User: The tryptophan of the Trp-X-Gly motif sits in a loop between the helices of my target, a WXG100 family type VII secretion target from Bacillota.

Target sequence: MNGHVMMNSSMLKKEIMEMRQQMMKVKDSLKWMEERSAMLQEHWEGEAGTTWVNTFMEWLRMDTEHVTAMQEILDRAEQMGILLAAVEQNNIMRAQEV

Starting binder: QSAKDLLKSLAKSLKSIAKDKIQQIKEVKDPDGKDAQEAILDDLELVKNLISVIEILEKLLDADDEDIEEMEEFKEEIEELKEEIKKKLK

Co-folded model of the target and the binder:
Amino acid sequence: MNGHVMMNSSMLKKEIMEMRQQMMKVKDSLKWMEERSAMLQEHWEGEAGTTWVNTFMEWLRMDTEHVTAMQEILDRAEQMGILLAAVEQNNIMRAQEV
Amino acid sequence: QSAKDLLKSLAKSLKSIAKDKIQQIKEVKDPDGKDAQEAILDDLELVKNLISVIEILEKLLDADDEDIEEMEEFKEEIEELKEEIKKKLK
């Protein structure tokens, strides 16, 4: 990929920051879903809507697992970006030693 | 390299999840009541934000045109579902 030839640390850092901003929106949405689930359970207990509430709770459980996995991978990508930036800086300094 | 493989695997998993979520929401026709409709809107917003993360991952992976077009189709489906549900809330 041609992007790697251009010492991708700066581009990787920018994209990670954008992903963190989007992840904040995802976490906010998950928080709203959690609050909504409590309201739904209180109002629909023992009614024909039990199937719908169960479906929504399954969505919430799956989304929680996926947000957690995304956060873990984003953390690893960020650490890779830090390491890449350190290597790039070290290469620049070695080129200047003469 | 191993991090790029990890991001590729994540993007693939998240695309499958978004596709399944959109299909599940389409199968729930005529949800009961205003609270159920608002719950579906909350989940659609989460999926939309998830798709935005997938787009960023695809940029990092230098994705081809087919993958990018697929993501735009998911966005369009999500917006259509959101508008349909918002009409019912009026």

Model: All structures and binding effects here are model predictions, not experimental findings. Each round mutates the incumbent, the best binder so far. The starting design has no reliably predicted pose.

User: Would Leu6Gln + Asn49Ile + Leu60Met be worth keeping?

Model: No, predicted binding declines. Neither version settles into a trustworthy pose, so contacts cannot explain why.

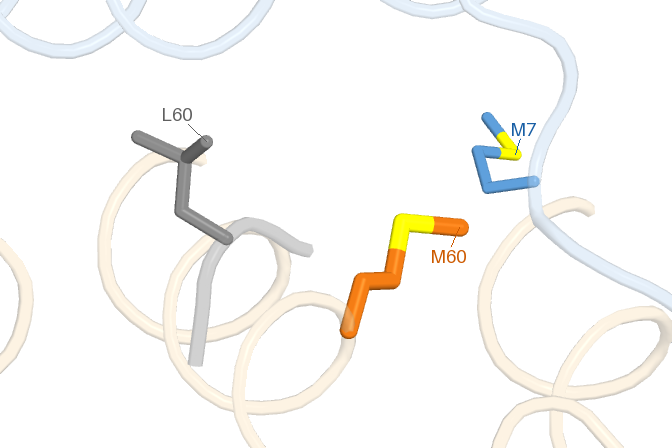
Leu60Met near target Met7, with the old binder overlaid on the new pose, the old side chain gray, the new orange and the target blue. Here and below, any dashes link polar atoms that lie close in one sampled model; the text follows the consensus of the predictions, so the two can differ.

User: Does Val53Asn + Lys59Asn weaken or strengthen the grip?

Model: It weakens the modelled grip. The pose remains uncertain, leaving no contacts to interpret, and the starting design stays.

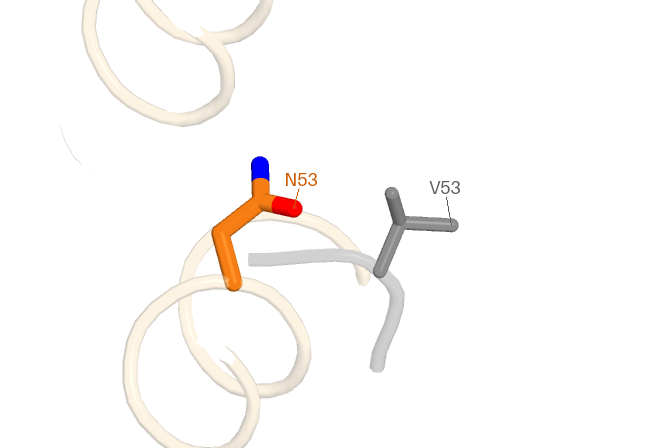
Val53Asn, with the old binder overlaid on the new pose and no target residue close enough to draw.

User: Does Leu14Phe + Asp32Leu compromise recognition?

Model: No, predicted recognition improves, giving a new incumbent with a credible pose. Phe14, in the binder's first helix, rests on target His66. Leu32, in its loop, meets target Trp44, Ala48 and Trp52. That nonpolar patch plausibly suits leucine better than charged aspartate, though either mutation could be responsible.

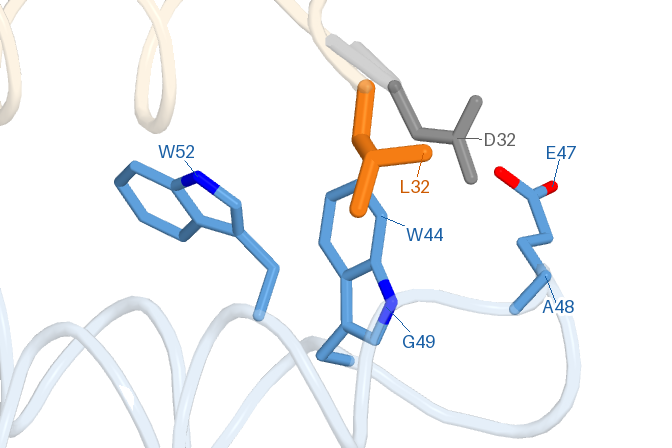
Asp32Leu beside target Trp44, Ala48 and Trp52.

User: What happens if we go with Leu6Lys + Asp42Gly?

Model: Predicted binding improves greatly, and both are carried forward. Binder position 6 shifts its packing from target Arg76 to Ile73, although lysine puts a like charge near that arginine. In the second helix, Gly42 gives up a salt bridge to target Arg36, while binder Leu50 gains target Met70. These contacts hardly explain so large a gain; the helices may seat differently.

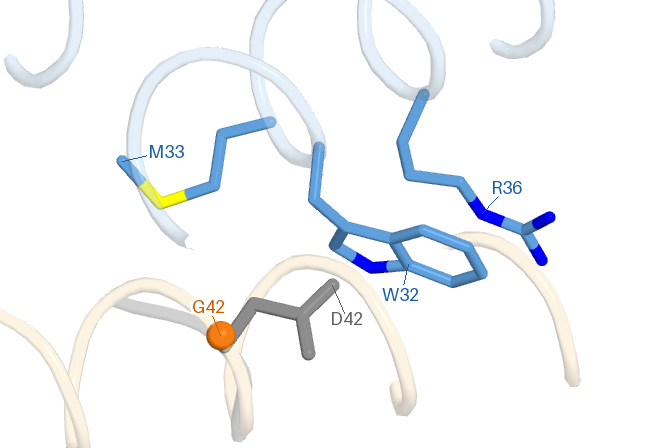
Asp42Gly near target Trp32, Met33 and Arg36.

User: Could Ala36Phe + Glu38Leu weaken the interaction?

Model: Yes, it is expected to weaken sharply. Binder Phe36 reaches target Leu40, Trp44 and Trp52, where alanine only grazed Leu40. But Leu38 cannot keep glutamate's salt bridge to target Arg36, and the first helix loses contacts with target His66 and Ile73. Those losses may outweigh the new packing.

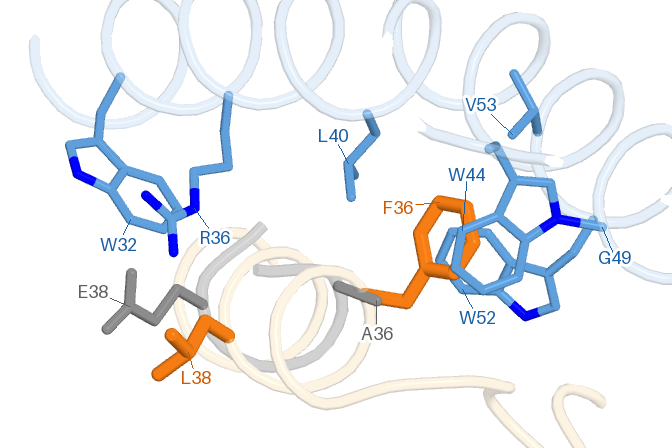
Ala36Phe + Glu38Leu among target Arg36, Leu40, Trp44 and Trp52.

User: Would Val28Gln + Asp43Asn be worth adopting?

Model: No, computed binding falls steeply. Binder loop position 28 moves from target Trp52 to Trp59. Asn43 replaces a like-charge pairing with target Asp63 by a hydrogen bond, but loses packing on target Met33 and Trp59. Binder Val53, Leu57 and Leu60 also lose contacts, suggesting a wider shift.

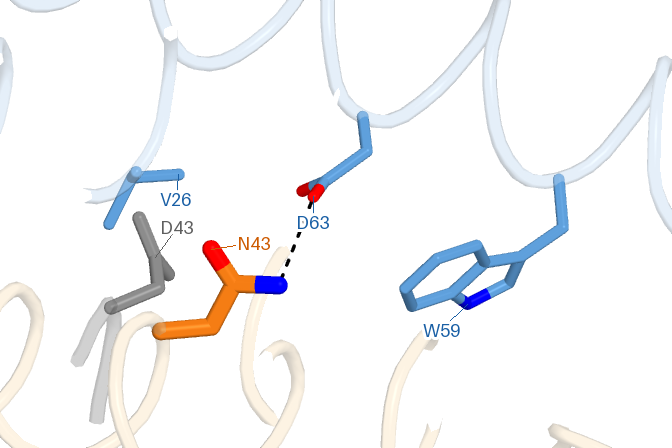
Asp43Asn near target Val26, Trp59 and Asp63, with the old binder overlaid on the new pose.

User: Does Ala36Phe + Ala39Met + Leu50Gln loosen or tighten the grip?

Model: It tightens the predicted grip and becomes the incumbent. Binder Phe36 nestles among target Leu40, Trp44, Gly49, Trp52 and Phe56. Met39 extends from target Phe56, alanine's only partner, to Trp32, Met33, Arg36, Ser37 and Leu40. Gln50 keeps leucine's contacts with target Val26 and Met70. Larger side chains probably fill spare room, though none earns sole credit. Phe36's return hints that Glu38Leu caused the earlier drop.

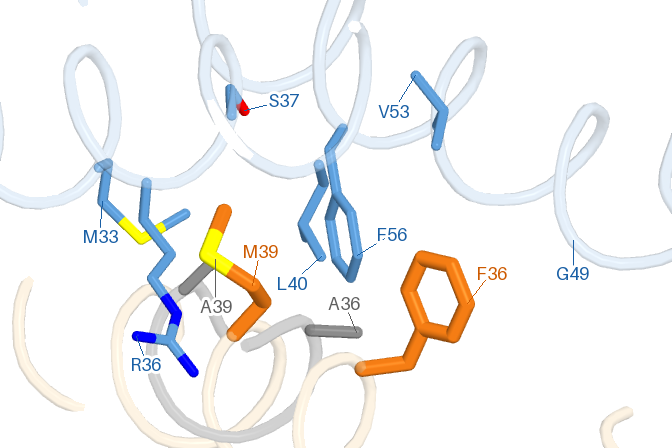
Ala39Met and Ala36Phe against target Met33, Arg36, Leu40 and Phe56.

User: Does Leu7Phe + Leu57Arg compromise recognition?

Model: Yes, severely, in the prediction. Both binder positions still touch target Ile73, but Arg57 loses target Leu74, and binder Ser13 loses its hydrogen bond to target His66. Charge or extra bulk probably fits this greasy patch poorly.

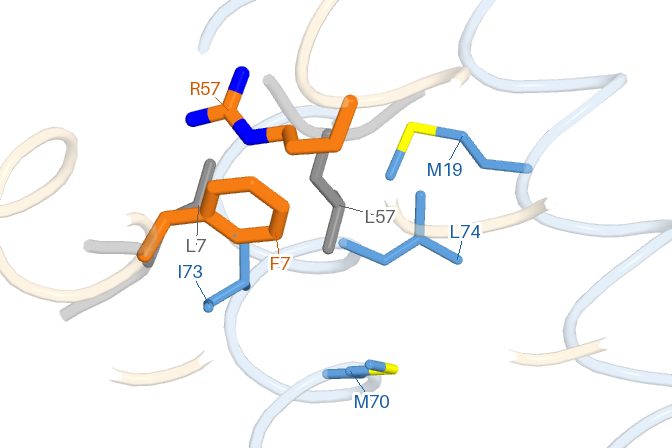
Leu57Arg and Leu7Phe near target Met19, Met70, Ile73 and Leu74.

User: What happens with Asp35Val + Ser52Leu?

Model: Predicted binding is roughly unchanged, so the incumbent stays. Binder Val35 keeps target Leu40 but drops a salt bridge to target Arg36, which therefore seems dispensable. Leu52 only brushes target Gln22, where serine packed.

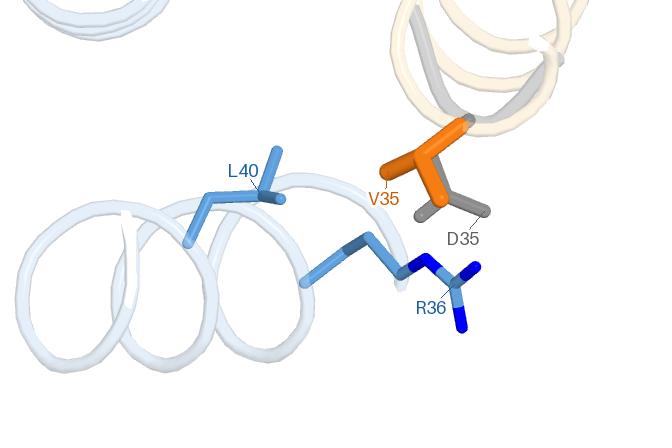
Asp35Val beside target Arg36 and Leu40.

User: Could Ala3Val + Val28His + Leu60Met weaken the interaction?

Model: Unlikely; it is expected to stay similar. Binder Val3 still rests on target Arg76, His28 adds a hydrogen bond to its packing on target Trp52, and Met60 reaches target Met19 as well as Glu15. The additions bring no clear benefit and are not kept.

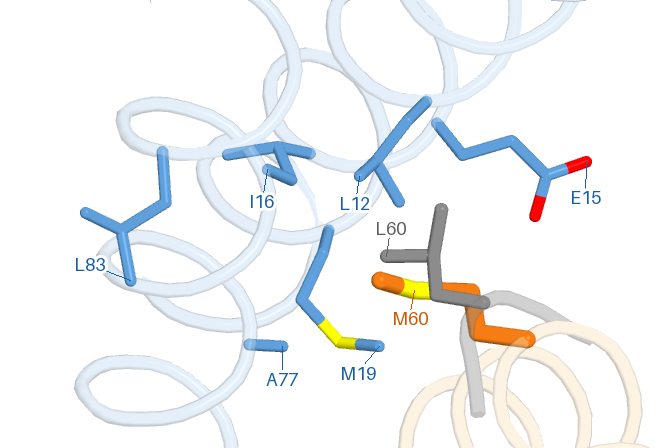
Leu60Met near target Leu12, Glu15, Ile16 and Met19.

User: Would Phe36Tyr + Ile40Val be worth keeping?

Model: Not especially; modelled binding barely changes. Binder Tyr36 retains target Trp44, Trp52 and Phe56 but loses Leu40 and Gly49. The shorter Val40 keeps target Phe56 and loses Trp52. Either aromatic ring apparently serves at 36.

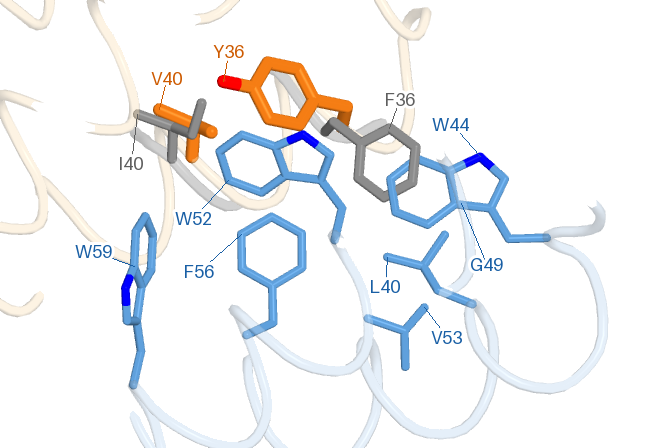
Phe36Tyr + Ile40Val among target Trp44, Trp52 and Phe56.

User: Does Ala3Val + Ile56Gly weaken or strengthen the grip?

Model: It strengthens the predicted grip, making a new incumbent. Binder Val3 adds target Ile73 to its Arg76 contact. Gly56 gives up packing on target Glu18 and Met19, only grazing the latter. Val3 appeared in a neutral round earlier, so removing bulk at 56 may matter, but neither mutation is isolated.

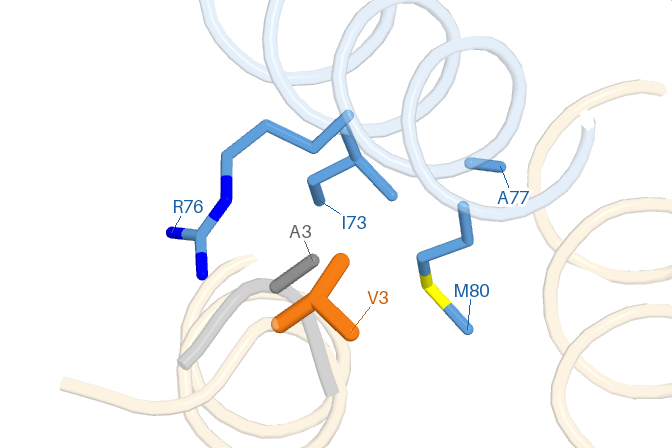
Ala3Val beside target Ile73 and Arg76.

User: Does Leu46Ile + Val53Ile compromise recognition?

Model: No, computed recognition is essentially unaffected, and the incumbent stands. Binder Ile46 keeps target Ser29, Leu30 and Asp63. Ile53 holds target Gln22, Met23 and Met70 but loses Met19 and Val26. Similar branched side chains seem interchangeable here.

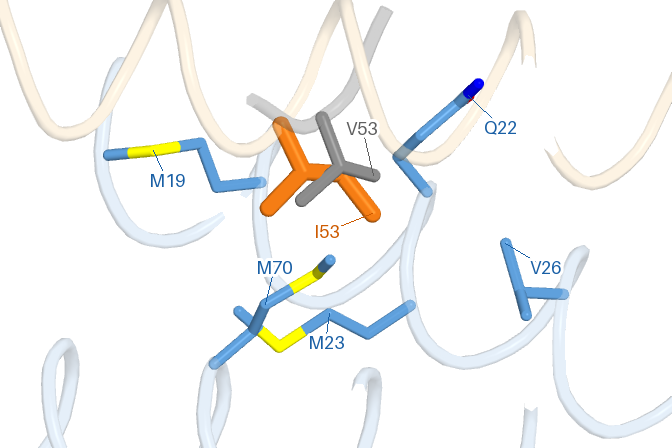
Val53Ile among target Met19, Gln22, Met23, Val26 and Met70.

User: What happens if we take Phe14Ser + Gln24Val + Ile25Met?

Model: Predicted binding gets much weaker. In the binder's first helix, Ser14 hydrogen bonds to target His66, which phenylalanine now only skims. Val24 adds target Trp52 to Trp59, and Met25 settles against Trp59. Binder Asn49 loses target Val26, but the contacts do not account for the drop. Phe14 may support the binder's own fold.

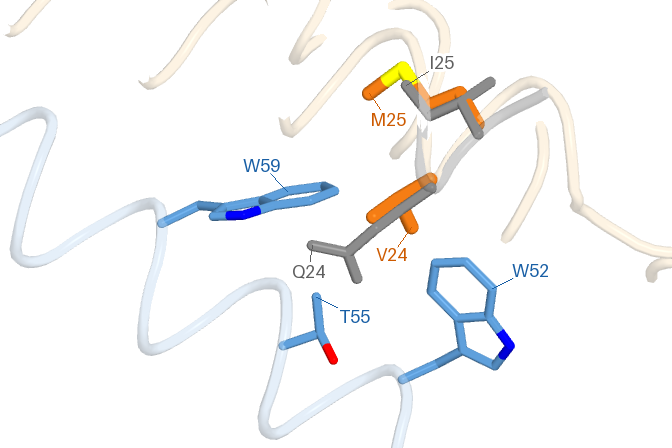
Gln24Val + Ile25Met near target Trp52, Thr55 and Trp59.

User: Could Leu10Ile + Leu46His + Leu61Ile weaken the interaction?

Model: Yes, a large loss is predicted. Binder Ile10 keeps target Ala69 and Ile73 but loses His66 and Met70, and Ile61 lets go of target Met80. His46 trades target Asp63 for Val26 and a hydrogen bond to Ser29, both of which binder Asn49 loses. Leucine's shape may matter at 10 and 61, or histidine may displace its neighbor.

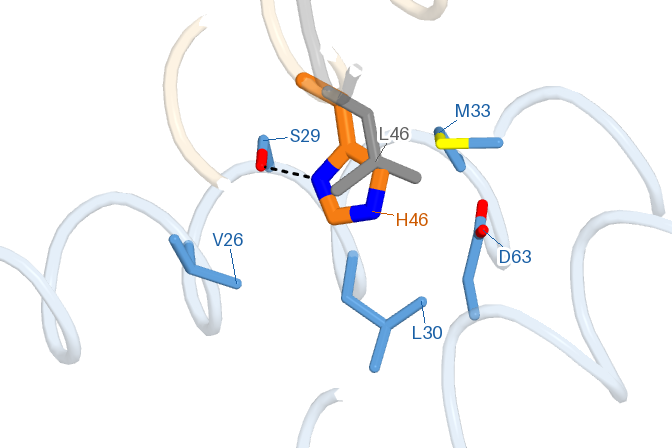
Leu46His among target Val26, Ser29, Leu30 and Asp63.

User: Would Ile40Leu + Leu60Met be worth adopting?

Model: Not especially; expected binding hardly moves. Binder Leu40 adds target Trp52 to Phe56, and Met60 spreads from target Leu12 to Glu15, Ile16 and Met19. Again, extra contact at 60 brings no evident gain.

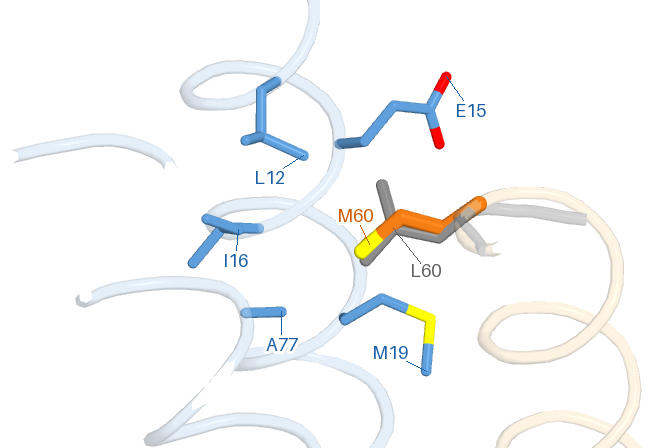
Leu60Met beside target Leu12, Glu15, Ile16 and Met19.

User: Which design comes out best, and what does this target want?

Model: The best carries Ala3Val + Leu6Lys + Leu14Phe + Asp32Leu + Ala36Phe + Ala39Met + Asp42Gly + Leu50Gln + Ile56Gly. It has a confidently modelled interface and is predicted to bind far better than the start.

Final binder: QSVKDKLKSLAKSFKSIAKDKIQQIKEVKDPLGKDFQEMILGDLELVKNQISVIEGLEKLLDADDEDIEEMEEFKEEIEELKEEIKKKLK

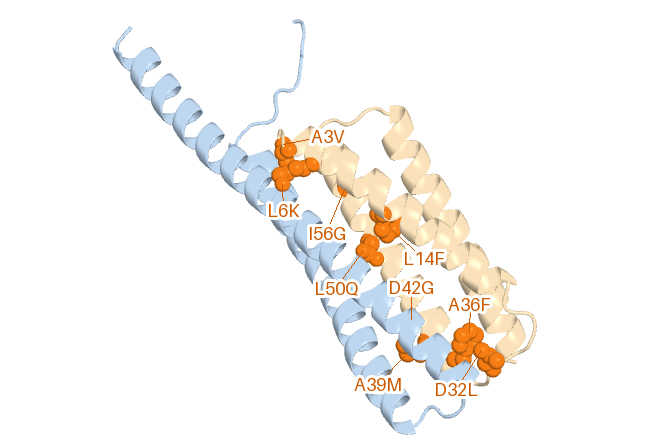
The whole final complex, with the target pale blue, the binder pale orange and side chains that differ from the start as orange spheres.

The predictions favor nonpolar packing along the target's helices. Near its tryptophans and Phe56, they favor binder Leu32, an aromatic ring at 36 and methionine at 39. Along target Met70, Ile73, Leu74 and Met80, they favor leucines at binder 7, 10, 57 and 61, with valine or isoleucine at 53. Binder Glu38 pairing with target Arg36 looks worth preserving, as do Phe14 and the glycines at 42 and 56.

Binder positions 35, 40 and 60 appear tolerant. The predictions argue against arginine at 57, histidine at 46, and trading packing for a hydrogen bond at 43. Since mutations always come in groups, each single-position preference remains an inference.